Variants of an antibody Fv against excinuclease ABC subunit C

The target was excinuclease ABC subunit C, a bacterial DNA repair protein, represented by a sequence from the Terrabacteria group that may cover a single domain. Its site spanned helices, strands and loops, and combined a hydrophobic patch with charged residues of both signs.

Target sequence: MYYVYMLTNQHNTVLYIGVTNNIMRRLQEHRRGEGRAFTAQYKLTKVVYLETSESIMAAIEREKQLKHWSRTKKDALINAKNPQWKDLSLQW

Starting Fv: VH: EVQLVQSGAEVKKPGASVKVSCKASGYTNTPSLSHWVRQAPGQGLEWIGGIDPGYGETFYRRKFQGRVTMTADTSTSTVYMELSSLRSEDTAVYYCARTNIDKGYYLDYWGQGTLVTVSS VL: DVQVTQSPSSLSASVGDRVTITCRSSQSIEYGEGYYDLSWYLHKPGKAPQLLIYEVSNRASGVPDRFSGSGSGTDFTLTISSLQPEDFATYYCQQLYDDQYTFGQGTKVEIK

Every structure and binding outcome below was predicted by computation, and none was measured. Numbering is sequential along each chain and follows no antibody convention, with Fv residues labelled heavy or light. Each mutant was made from, and compared with, the best design so far, termed the incumbent.

1. Heavy Glu57, which lay against target Ser55 and hydrogen-bonded to the backbone of target Ile56 from CDR-H2, was mutated to Leu. The mutation was predicted to weaken binding greatly and was discarded. No reliable pose emerged, though losing a polar side chain at this position was a plausible cause.

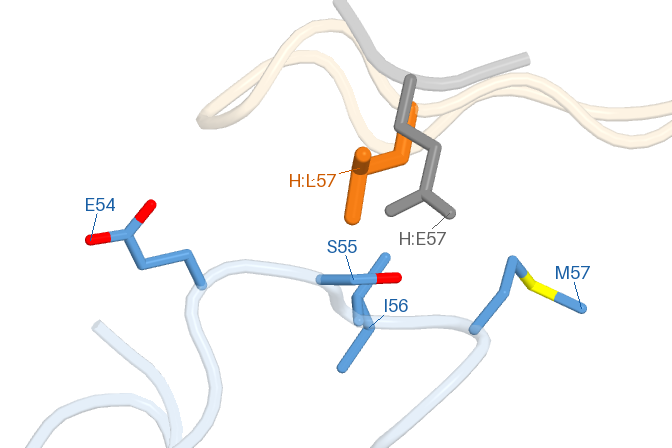
Heavy Glu57 to Leu, overlaid on the incumbent's pose, with the old side chain gray, the new one orange and target Glu54, Ser55, Ile56 and Met57 blue. In every panel, a dashed line is a polar contact in that particular model; a bond that most other predictions lack is treated as absent in the text.

2. Heavy Gly54 to Glu altered a CDR-H2 position with no steady target contact. Predicted binding was essentially unchanged, and the incumbent stayed. The glutamate only grazed target Asn21, probably too lightly to matter.

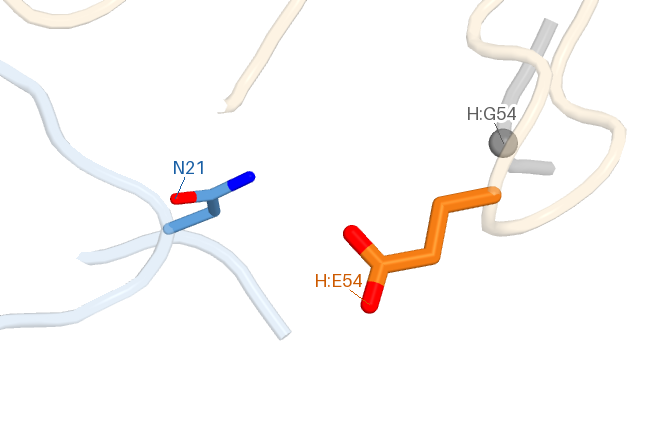
Heavy Gly54 to Glu, with target Asn21.

3. Heavy Leu33 to Asp in CDR-H1 was paired with light Glu30 to Ile in CDR-L1. The leucine had rested on target Ile56, while the glutamate had no regular partner. Together they were predicted to weaken binding severely and were dropped. The complex could not be modelled with confidence. A charge beside target Ile56 may have been costly, but neither mutation was tested alone.

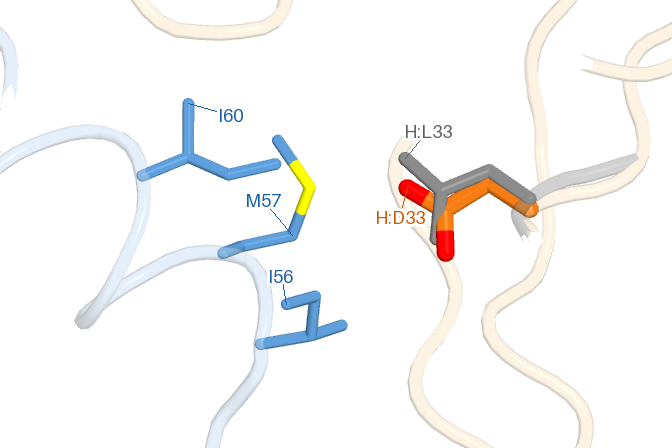
Heavy Leu33 to Asp, overlaid on the incumbent's pose, with target Ile56, Met57 and Ile60.

4. Heavy Ile101 to Phe in CDR-H3 accompanied light Asp99 to Gly in CDR-L3. The isoleucine had touched target Val19, and the aspartate had lain on target Met57, near the like charge of target Glu61. The pair was predicted to strengthen binding, and this mutant became the incumbent. The phenylalanine reached target Tyr2, Val19, Thr20, Asn21 and Ile56, while the glycine backbone hydrogen-bonded to target Glu61. Broader packing, relief of repulsion or both could have been responsible.

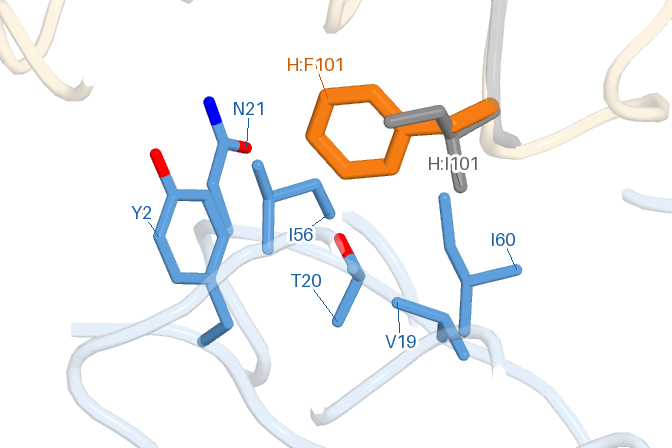
Heavy Ile101 to Phe, with target Tyr2, Val19, Thr20, Asn21 and Ile56.

5. Light Leu96 in CDR-L3, which met target Lys64 through packing and a backbone hydrogen bond, was changed to Lys. Modelled binding weakened, so the leucine stayed. The new lysine scarcely reached target Lys64, suggesting that a positive charge was a poor substitute for a hydrophobic group beside it.

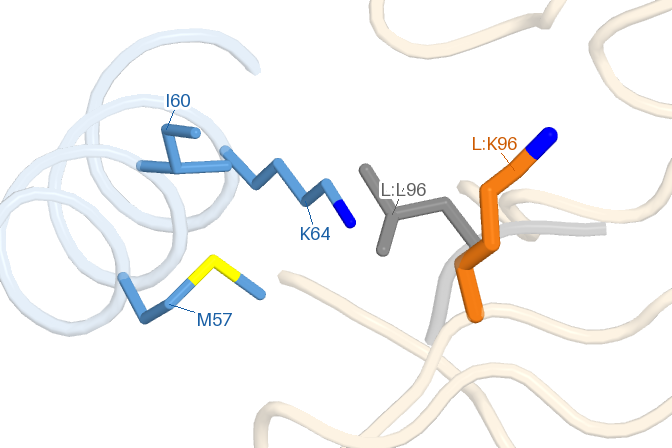
Light Leu96 to Lys, with target Met57, Ile60 and Lys64.

6. Heavy Phe101 to Tyr added a hydroxyl to the ring contacting target Tyr2, Val19, Thr20, Asn21 and Ile56. This was predicted to leave binding much as it was, and Phe was retained. Tyrosine kept only the contacts with target Val19, Thr20 and Ile56, which apparently sufficed.

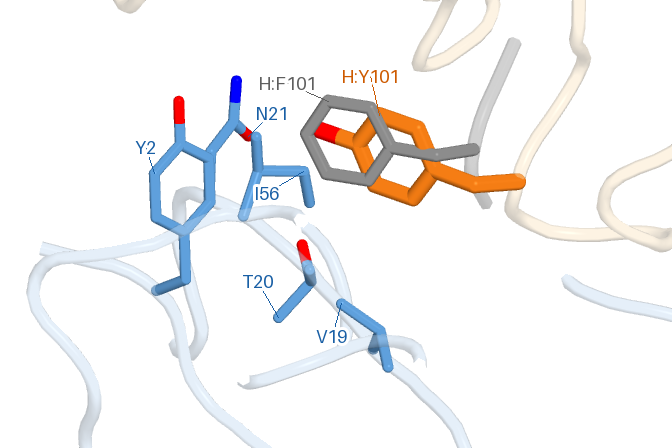
Heavy Phe101 to Tyr, with target Tyr2, Val19, Thr20, Asn21 and Ile56.

7. Light Tyr31 in CDR-L1, hydrogen-bonded to target Glu61 and resting on target Lys64, was mutated to Gln. Little change in binding was predicted, and the incumbent stood. Glutamine preserved the packing without the hydrogen bond, and a new salt bridge between light Glu33 and target Lys74 may have compensated.

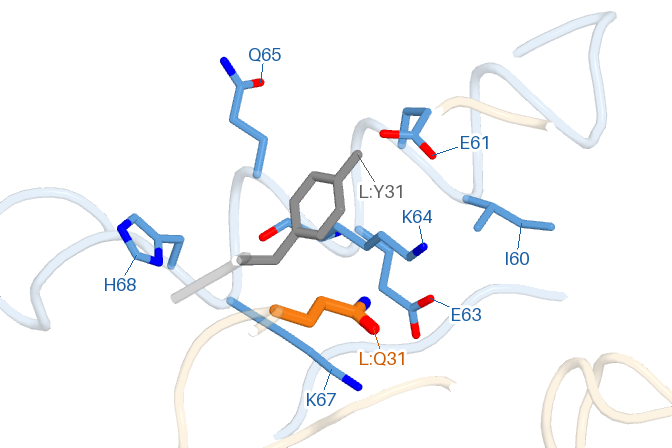
Light Tyr31 to Gln, with target Glu61, Lys64 and their neighbours.

8. Heavy Tyr105 to Glu replaced a CDR-H3 ring that lay across target Ile60, Glu63 and Lys64 and hydrogen-bonded to that Glu63. The mutation was predicted to weaken binding and was rejected. The glutamate still touched target Ile60 and formed a salt bridge with target Lys64, but it sat near target Glu63, and heavy Asp102 lost its bridge to target Arg26. Repulsion and reduced packing probably outweighed the new ion pair.

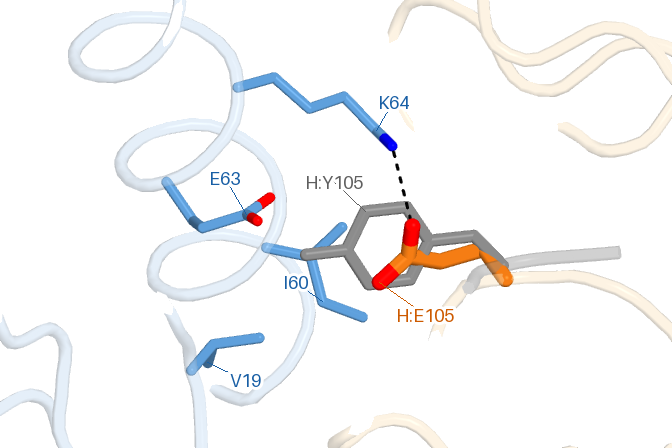
Heavy Tyr105 to Glu, with target Val19, Ile60, Glu63 and Lys64.

9. Heavy Tyr55 to Lys and heavy Glu57 to Lys were combined in CDR-H2. The tyrosine had packed against target Tyr2, while in this incumbent the glutamate only brushed target Tyr2, Glu54, Ser55 and Ile56. Computed binding held about level, and neither was adopted. Both lysines contacted target Tyr2. Heavy Lys55 also touched target Asn21 and hydrogen-bonded to its backbone, and heavy Lys57 formed a salt bridge with target Glu54. These polar contacts may explain why Lys was tolerated at heavy 57 when Leu, in an earlier background, was not.

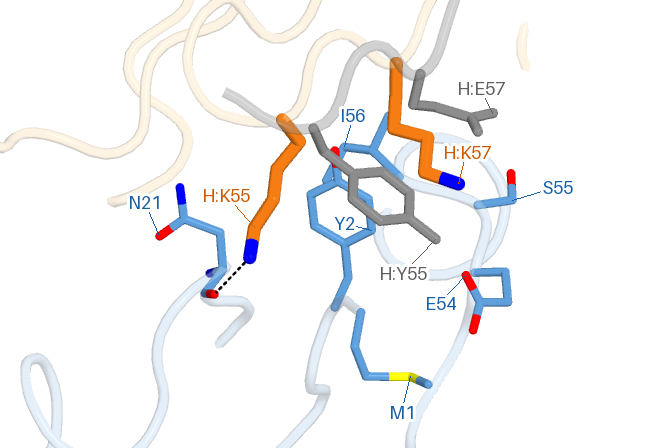
Heavy Tyr55 to Lys and heavy Glu57 to Lys, with target Tyr2, Asn21, Glu54, Ser55 and Ile56.

10. Light Gly32, in faint contact with target Lys67 and His68 from CDR-L1, was mutated to Tyr. The predicted effect on binding was negligible, and glycine remained. The ring settled against both residues and light Tyr31 gained a backbone hydrogen bond to target His68, so the contacts did not explain the lack of benefit.

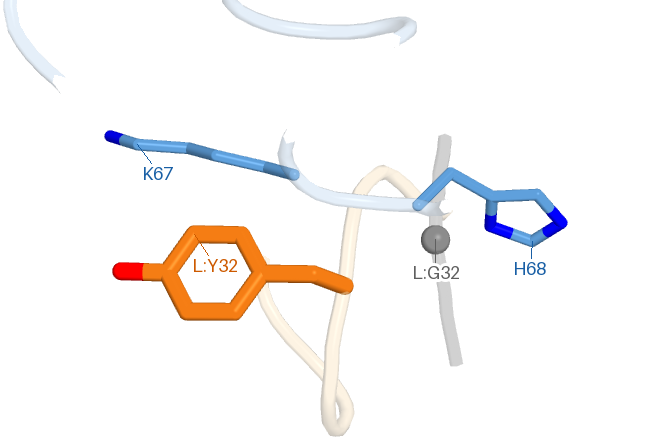
Light Gly32 to Tyr, with target Lys67 and His68.

11. Heavy Leu33 to Trp enlarged the side chain resting on target Ile56. It was predicted to weaken binding sharply and was set aside. No dependable pose was obtained, possibly because the indole was too bulky for a space that accommodated leucine.

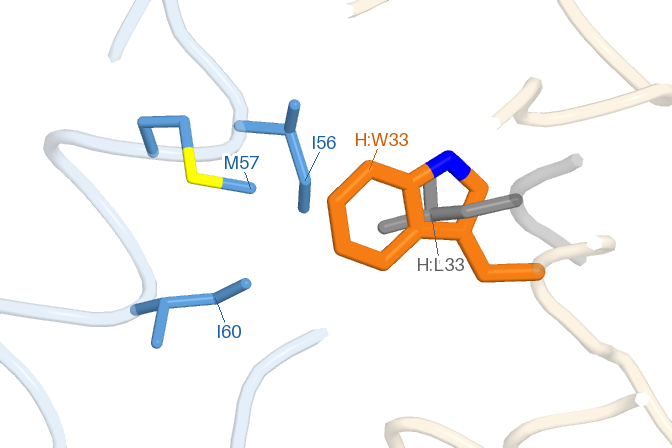
Heavy Leu33 to Trp, overlaid on the incumbent's pose, with target Ile56, Met57 and Ile60.

12. Light Tyr35, a CDR-L1 residue lying against target Lys64, was changed to Thr. Predicted binding strengthened, making this mutant the incumbent. Threonine had no persistent target contact, which left the gain unexplained, although removing the ring may have eased crowding around target Lys64.

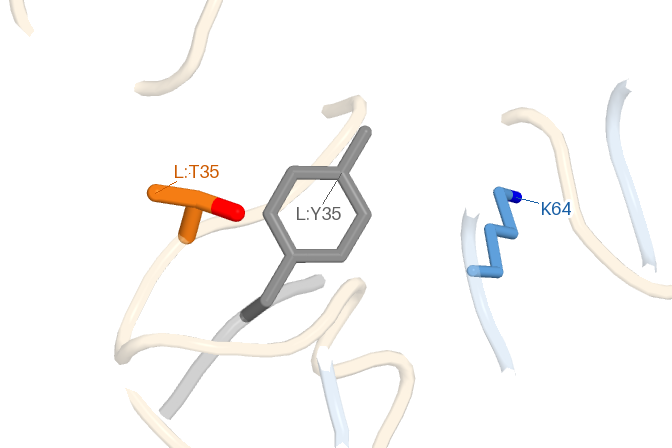
Light Tyr35 to Thr, with target Lys64.

13. Light Asp37 to Tyr replaced a CDR-L1 salt-bridge partner of target Lys64. A large weakening of binding was predicted, and the aspartate was kept. Tyrosine hydrogen-bonded to target Glu63 and Lys67, while heavy Lys103 lost its backbone hydrogen bond to target Arg36. The new bonds apparently could not make up for the missing charge pair.

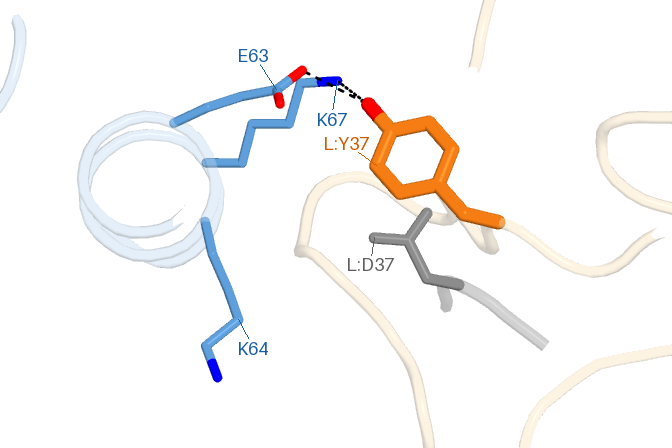
Light Asp37 to Tyr, with target Glu63, Lys64 and Lys67.

14. Heavy Asp52 in CDR-H2, which hydrogen-bonded to target Tyr2, was mutated to Leu. This was predicted to weaken binding greatly and was not carried forward. Leucine packed against target Tyr2 and Ile56, and the bridge from heavy Asp102 to target Arg26 disappeared. Nonpolar contact seemed a poor replacement for the hydrogen bond.

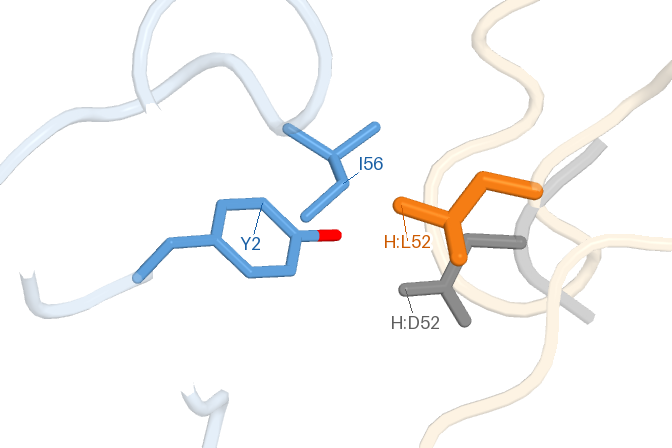
Heavy Asp52 to Leu, with target Tyr2 and Ile56.

15. Heavy Asp102 to Glu lengthened an acidic side chain in CDR-H3. The aspartate had hydrogen-bonded to target Thr20 and formed salt bridges with target Arg25 and Arg26, also meeting the latter through packing and a backbone hydrogen bond, all near the like charge of target Glu29. The mutation was predicted to strengthen binding and joined the incumbent. Glutamate preserved these relationships and added packing against target Thr20, its extra methylene perhaps allowing an easier reach.

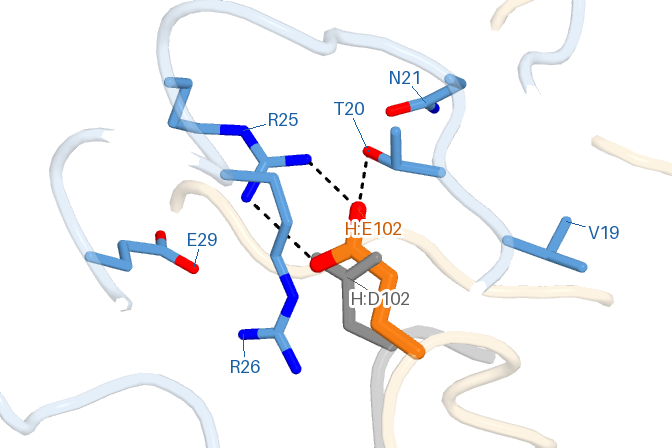
Heavy Asp102 to Glu, with target Thr20, Arg25, Arg26 and Glu29.

16. Light Leu96, still engaging target Lys64 by packing and a backbone hydrogen bond, was changed to Phe. Modelled binding strengthened, and the mutant became the incumbent. The ring lay against target Ile60 and Lys64, although the backbone bond was lost, as were those from light Asp98 and Gly99 to target Glu61. Heavy Phe59 left target Ile56, while heavy Glu57 gained hydrogen bonds to target Ser55 and the Ile56 backbone. Wider hydrophobic contact was a likely contributor.

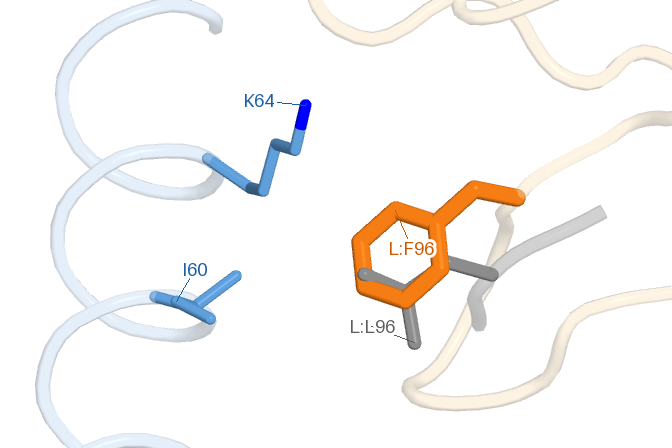
Light Leu96 to Phe, with target Ile60 and Lys64.

Mutant 16 was the best design overall and was predicted to bind far more strongly than the starting Fv. It carried heavy Ile101 to Phe, heavy Asp102 to Glu, light Tyr35 to Thr, light Leu96 to Phe and light Asp99 to Gly.

Final Fv: VH: EVQLVQSGAEVKKPGASVKVSCKASGYTNTPSLSHWVRQAPGQGLEWIGGIDPGYGETFYRRKFQGRVTMTADTSTSTVYMELSSLRSEDTAVYYCARTNFEKGYYLDYWGQGTLVTVSS VL: DVQVTQSPSSLSASVGDRVTITCRSSQSIEYGEGTYDLSWYLHKPGKAPQLLIYEVSNRASGVPDRFSGSGSGTDFTLTISSLQPEDFATYYCQQFYDGQYTFGQGTKVEIK

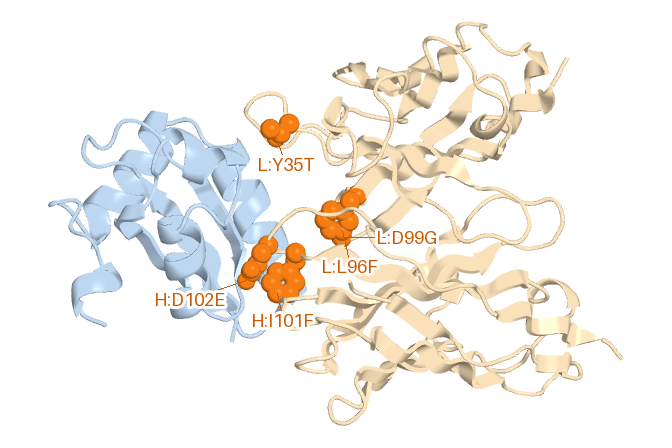
The final complex, with the target pale blue, the Fv pale orange and the side chains that differ from the start as orange spheres.

Overall, the predictions favored hydrophobic cover over target Val19, Ile56 and Ile60, supplied by Leu at heavy 33, Phe or Tyr at heavy 101, Tyr at heavy 105 and Phe at light 96. Around this patch they favored acidic side chains with specific partners: heavy Asp52 for target Tyr2, heavy Glu102 for target Arg25 and Arg26, and light Asp37 for target Lys64. Thr was preferred to Tyr at light 35, whereas the benefit of light Gly99 could not be separated from that of heavy Phe101. The predictions disfavored Trp at heavy 33, Leu in place of the polar residues at heavy 52 and 57, loss of the acid at light 37, and new like charges beside target Glu63 or Lys64.